# Tuning a minibinder against a LysR family regulator

The target is a LysR family transcriptional regulator from Aggregatibacter, possibly a single domain of it. The binding site is a mostly helical surface that mixes leucines and phenylalanines with polar and charged residues.

Target sequence: MSRMKNRFETLKIFCSLAETLQFKETANRLAVSPPVVTRTIAELEDYLGEPLFQRNTRQVRLTDFGEQFLPEAQALLAANAYLFLENNAKKMT

The starting minibinder has 63 residues and meets the target with two helices: MEEEEENLAAILIIILDFIEWFMDWYKKAKAEGDKKLAKKIKKVIKRLIRRFEELKKKLKKLQ

The predicted pose of the binder on its target:
């Protein structure tokens, strides 16, 4: 089983897109290009073997799997952010 | 349902990937002598293992 590339950045992009439901807004918030968002989501979906978003020509929506995965992704990000802040706070004092 | 089984299996795979990542971080923190960080990482790992086992049970019930 291969490891996920850029696992935390990938989850950040996923969670942001799940919130905005707009590739351009997500790209703007994260200071990346829209193609980066598209590619990152496609790679995550390929890694998981399941689509996370349904895309028609005019609307982006979470799939049922995307809605199920979102709280797990949020929890994983929160765990890392917590540990990162604790480590940095000590270094600043 | 077969779709729900596939969904749970995919979630289990990614949780396991993150557990392994945090385990590597834990080993590094221990090697550097950062006992406080190592202890906090261990708590995160234990929570993820518990969640993994919960979802594994759920998957088993669908089979």

All structures and binding effects described here are computed rather than measured. Every mutation is made in the binder, on the running best, which at first is the starting design.

## Step 1: Valine in place of Ile11, lysine in place of Ile15

Is this variant predicted to grip the target more tightly?

Result: Seemingly not; its grip stays similar. On helix 1, the smaller valine keeps target Phe65 and Glu72 but loses Gln68. Lysine turns a marginal contact with target Glu72 into a salt bridge. Loss and gain may cancel, and neither mutation is kept.

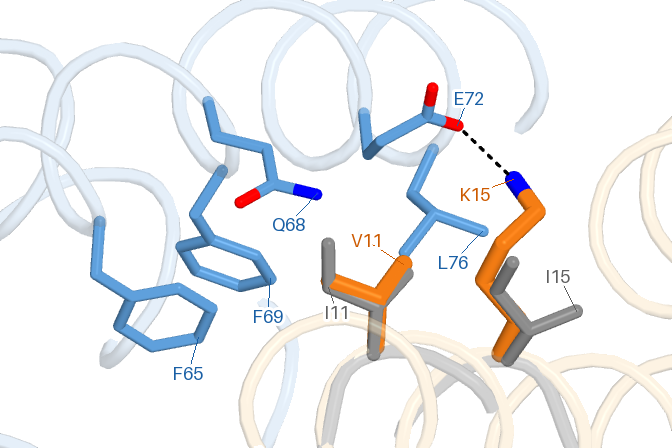
Valine in place of Ile11 and lysine in place of Ile15 (old side chains gray, new orange), with target Phe65, Gln68 and Glu72 in blue. The close-ups each come from a single predicted structure, whose polar contacts are dashed; the text goes by what most predictions agree on, which may be fewer bonds.

## Step 2: Arginine in place of Lys40

Would this mutation make predicted binding worse or better?

Result: Far worse, so it is dropped. Lys40, on binder helix 2, forms a salt bridge with target Glu86. Arginine preserves the charge, yet the variant cannot be placed reliably on the target, leaving no contacts to explain the loss.

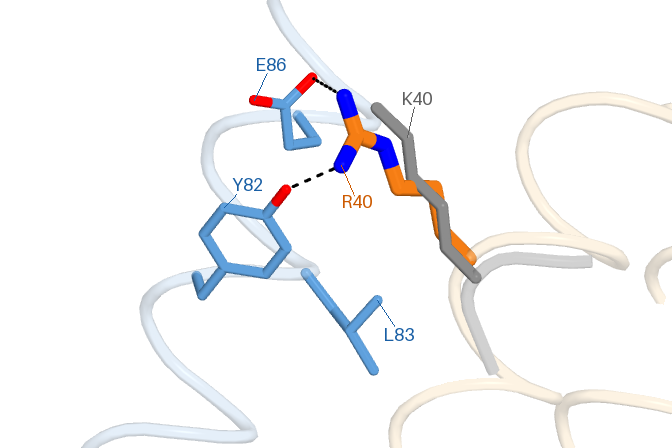
Arginine in place of Lys40, with target Tyr82, Leu83 and Glu86.

## Step 3: Proline in place of Glu4, methionine in place of Leu8

Does this pair compromise modelled binding relative to the running best?

Result: Yes, severely, and both are discarded. Early in binder helix 1, Glu4 hydrogen-bonds to target Gln68, which binder Leu8 only grazes. The variant yields no dependable complex. Proline cannot make that side-chain bond, but its effect is inseparable from methionine's.

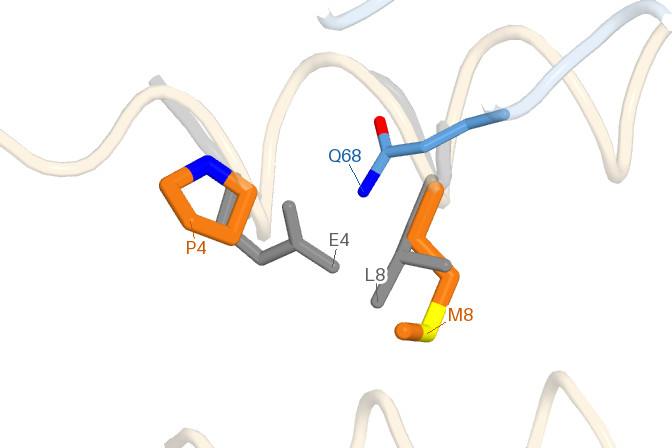
Proline in place of Glu4 and methionine in place of Leu8, with target Gln68.

## Step 4: Phenylalanine in place of Ala10

Would this mutation be expected to raise or lower binding?

Result: Lower it sharply, most likely, so alanine stays. Binder Ala10 nestles against target Leu48 and Phe65. With phenylalanine the binding arrangement becomes uncertain, perhaps because the ring cannot fit where helix 1 lies so close.

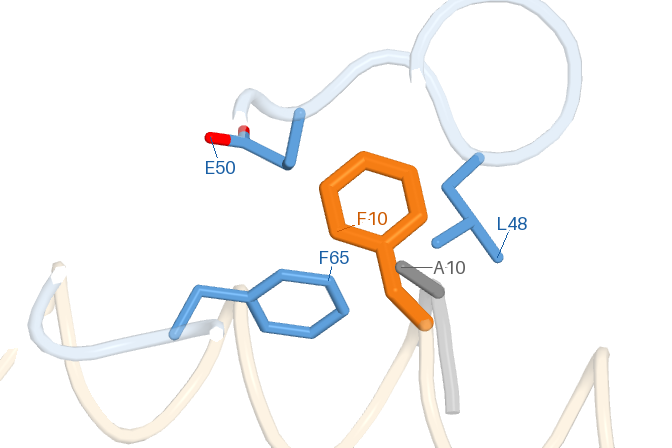
Phenylalanine in place of Ala10, with target Leu48, Glu50 and Phe65.

## Step 5: Isoleucine in place of Phe18, methionine in place of Arg51

Does this variant hold the target more tightly in the model?

Result: Seemingly not; its grip loosens greatly, and it is set aside. Binder Phe18 lies among target Arg7, Phe8, Leu11 and Leu76, while binder Arg51 pairs with target Glu72. No trustworthy complex emerges. Losing the ring, the salt bridge or both could be responsible.

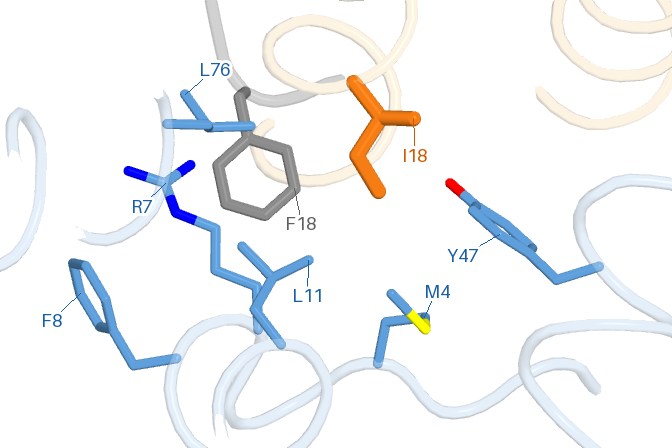
Isoleucine in place of Phe18, with target Arg7, Phe8, Leu11 and Leu76.

## Step 6: Phenylalanine in place of Asp17

Would this mutation leave computed binding worse or better?

Result: Much worse, so aspartate remains. Asp17, on binder helix 1, forms a salt bridge with target Arg7. The variant has no clear placement, plausibly because an uncharged ring cannot replace that pairing.

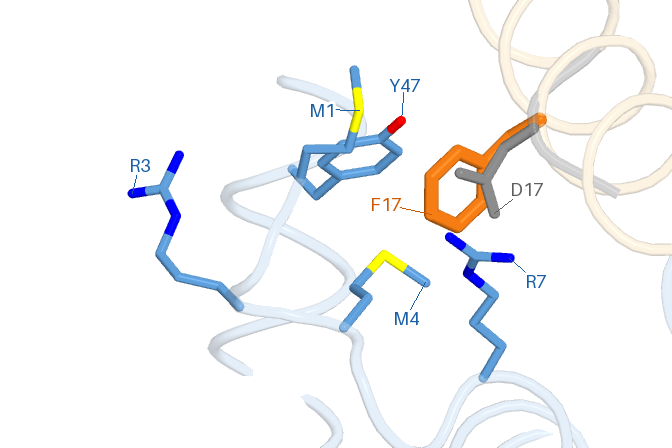
Phenylalanine in place of Asp17, with target Met4, Arg7 and Tyr47.

## Step 7: Tyrosine in place of Trp21

Does this mutation compromise predicted binding?

Result: No, it is a large improvement and becomes the running best. Like tryptophan, this helix 1 tyrosine rests against target Arg7 and Phe8, but it adds a hydrogen bond to target Asn80. Combining ring packing with a polar anchor may explain the gain.

Elsewhere, binder Asp34 gains a salt bridge with target Lys90, binder Lys40 gains contact with target Tyr82, and binder Phe22 loses target Phe8.

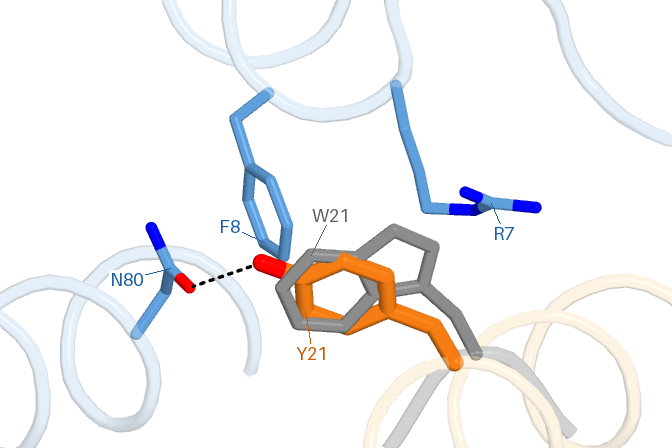
Tyrosine in place of Trp21, with target Arg7, Phe8 and Asn80.

## Step 8: Glutamate in place of Asp17, arginine in place of Lys40

Relative to the running best, would this pair be expected to raise or lower binding?

Result: Lower it, most likely, so neither is kept. Binder Asp17 bonds to target Arg7 and the Met4 backbone; the longer glutamate hydrogen-bonds to target Tyr47 instead. Arginine still touches target Tyr82 but loses lysine's hydrogen bond to it and the salt bridge with target Glu86. Preserving charge need not preserve partners.

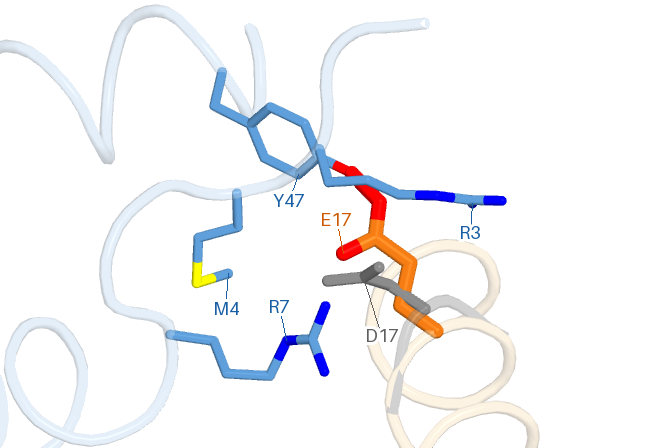
Glutamate in place of Asp17, with target Met4, Arg7 and Tyr47.

## Step 9: Valine in place of Lys36

Is the valine variant predicted to hold on more tightly?

Result: Seemingly not; its grip stays similar, and lysine remains. Neither side chain at this helix 2 position touches the target consistently, which probably explains the indifference.

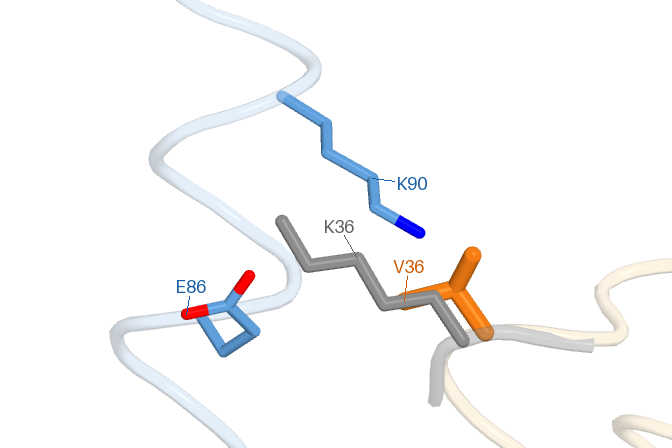
Valine in place of Lys36, with target Glu86 and Lys90.

## Step 10: Arginine in place of Asn7

Would this mutation make modelled binding worse or better?

Result: Neither, so asparagine stays. Both side chains lean on target Phe65 from helix 1. Arginine also reaches target Glu50, but without a salt bridge, and the extra contact apparently adds little.

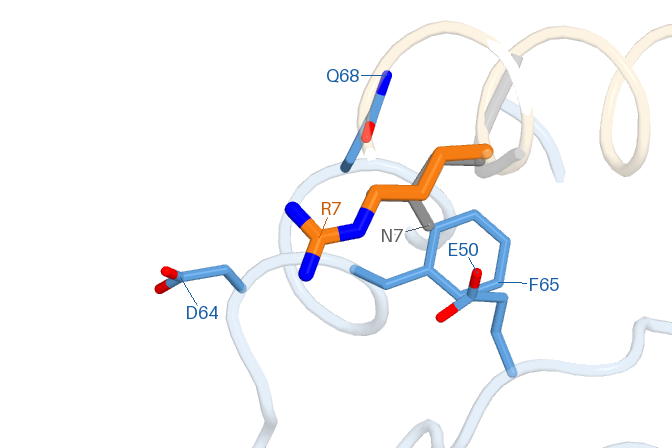
Arginine in place of Asn7, with target Glu50 and Phe65.

## Step 11: Methionine in place of Ala10, histidine in place of Arg47

Does this pair compromise computed binding?

Result: Yes, badly, and it is discarded. Methionine retains alanine's contact with target Leu48, while histidine, on helix 2, loses arginine's faint contacts with target Ala75 and Ala79. Elsewhere, binder Asp17 gains a salt bridge with target Arg3, and binder Leu37 loses target Asn87. These shifts hardly explain the drop. Crowding at binder position 10 would fit step 4, but neither mutation is tested alone.

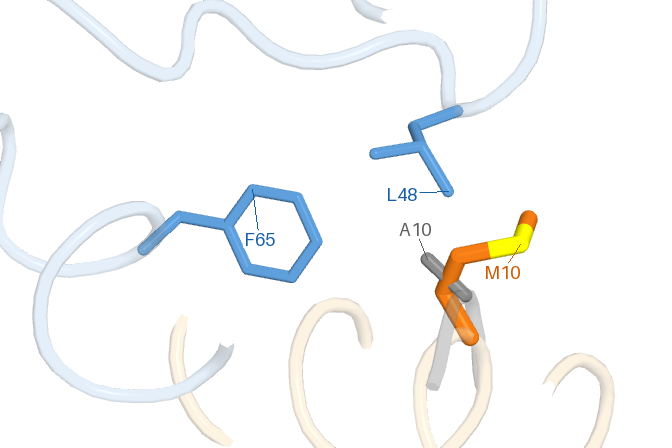
Methionine in place of Ala10, with target Leu48 and Phe65.

## Step 12: Phenylalanine in place of Asp17, tyrosine in place of Phe22

Would these mutations be expected to raise or lower binding?

Result: Lower it greatly, most likely, so both are dropped. Phenylalanine touches target Met4 and Arg7 but forfeits aspartate's hydrogen bond and salt bridge. The new tyrosine keeps target Leu83 and loses Asn80, while binder Tyr21 shifts from target Arg7 to Met4. Step 6 makes the missing aspartate a likely cause, though tyrosine may contribute.

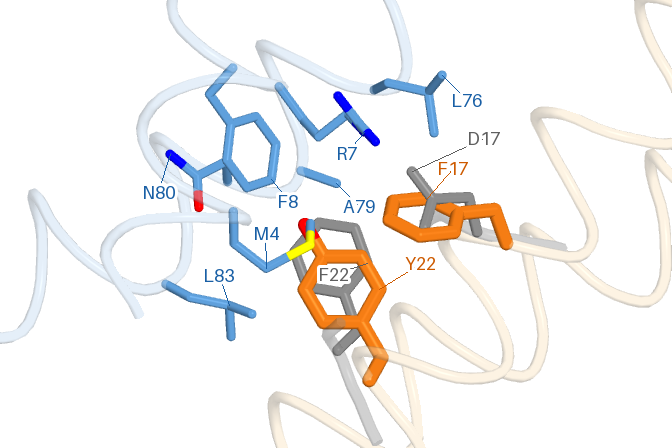
Phenylalanine in place of Asp17 and tyrosine in place of Phe22, with target Met4, Arg7, Asn80 and Leu83.

## Step 13: Arginine in place of Lys40

With binder Tyr21 now present, is this variant predicted to grip more tightly?

Result: Seemingly not; its grip stays similar, so lysine remains. Arginine keeps the packing against target Tyr82 and the salt bridge with target Glu86, losing the hydrogen bond to Tyr82. The contrast with step 2 suggests that its effect depends on the surrounding design. This step also points to glutamate as the likelier problem in step 8.

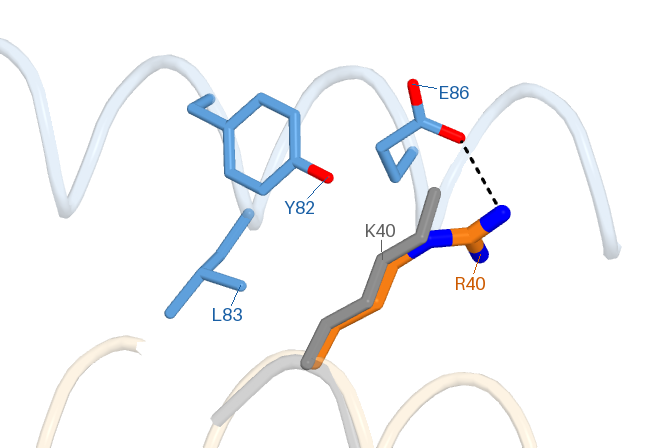
Arginine in place of Lys40, with target Tyr82, Leu83 and Glu86.

## Step 14: Lysine in place of Ile13, arginine in place of Leu37

Would this pair make predicted binding worse or better?

Result: Better, and both enter the running best. Binder Ile13 only brushes target Tyr47, whereas lysine lies against it and hydrogen-bonds to its backbone, a role suited to a long chain with a polar tip. On helix 2, arginine retains little of leucine's contact with target Asn87.

Binder Phe22 and Val44 gain target Ala79 and Tyr82, respectively, while losses include the salt bridge to target Lys90. Lysine offers a plausible explanation, but the credit belongs to the pair.

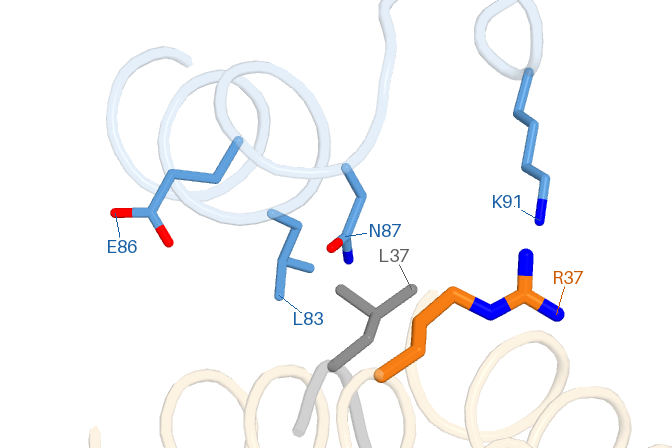
Arginine in place of Leu37, with target Leu83, Glu86 and Asn87.

## Step 15: Isoleucine in place of Val44, alanine in place of Lys61

Do these mutations compromise modelled binding relative to the running best?

Result: Yes, so neither is kept. On helix 2, isoleucine adds target Ala79 to valine's contacts with target Tyr82 and Leu83, but binder Trp25 loses target Phe84. Binder position 61 makes no lasting contact either way. Extra bulk may shift the packing, although the two effects cannot be separated.

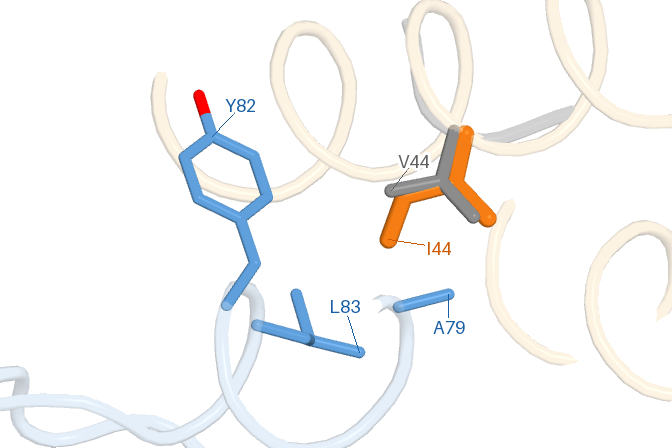
Isoleucine in place of Val44, with target Ala79, Tyr82 and Leu83.

## Step 16: Glutamine in place of Trp25, arginine in place of Lys27

Would this pair be expected to raise or lower binding?

Result: Neither; binding likely stays about the same, and the running best stands. On helix 1, glutamine gives up tryptophan's contact with target Phe84, while position 27 has no steady target partner before or after. Binder Asp17 also loses a hydrogen bond to target Tyr47. Both lost contacts appear dispensable here.

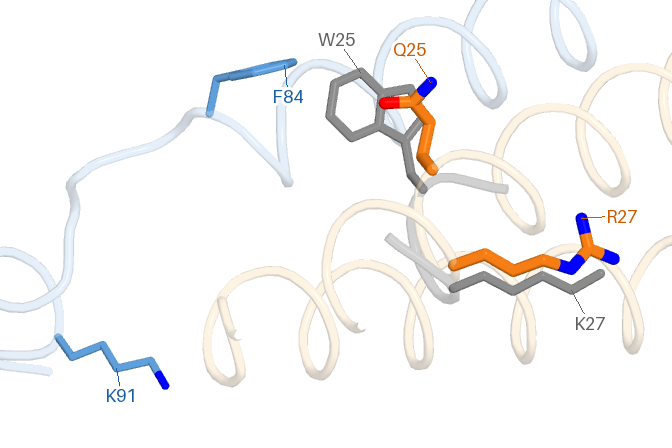
Glutamine in place of Trp25 and arginine in place of Lys27, with target Phe84 and Lys91.

## The final design

The overall best comes from step 14 and is predicted to bind far better than the start. It carries lysine in place of Ile13, tyrosine in place of Trp21 and arginine in place of Leu37.

Final sequence: MEEEEENLAAILKIILDFIEYFMDWYKKAKAEGDKKRAKKIKKVIKRLIRRFEELKKKLKKLQ

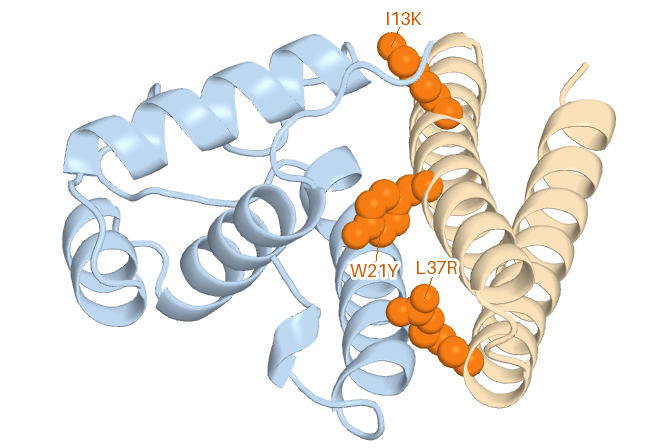
The whole final complex, with the target pale blue, the binder pale orange and the side chains changed from the start as orange spheres.

## What this target wants from a binder

The predictions favor a hydrophobic core with well-placed polar anchors. Binder Ala10, Ile11 and Ile14 cover the patch around target Leu48 and Phe65, and binder Phe18 sits among target Phe8, Leu11 and Leu76. Binder Phe22, Ile41 and Val44 gather around target Leu83.

The clearest predicted gain comes from tyrosine at binder position 21, beside target Arg7 and Phe8, although its hydrogen bond to target Asn80 is absent from the final model. The predictions also favor aspartate at 17 facing target Arg7, and lysine at 13 together with arginine at 37. Positive side chains at binder positions 40 and 51 meet target Glu86 and Glu72.

They argue against bulk at binder position 10 and against replacing Asp17, probably even with glutamate. Binder Glu4, Phe18, Val44 and Arg51 also seem best left alone, though that evidence comes only from paired mutations.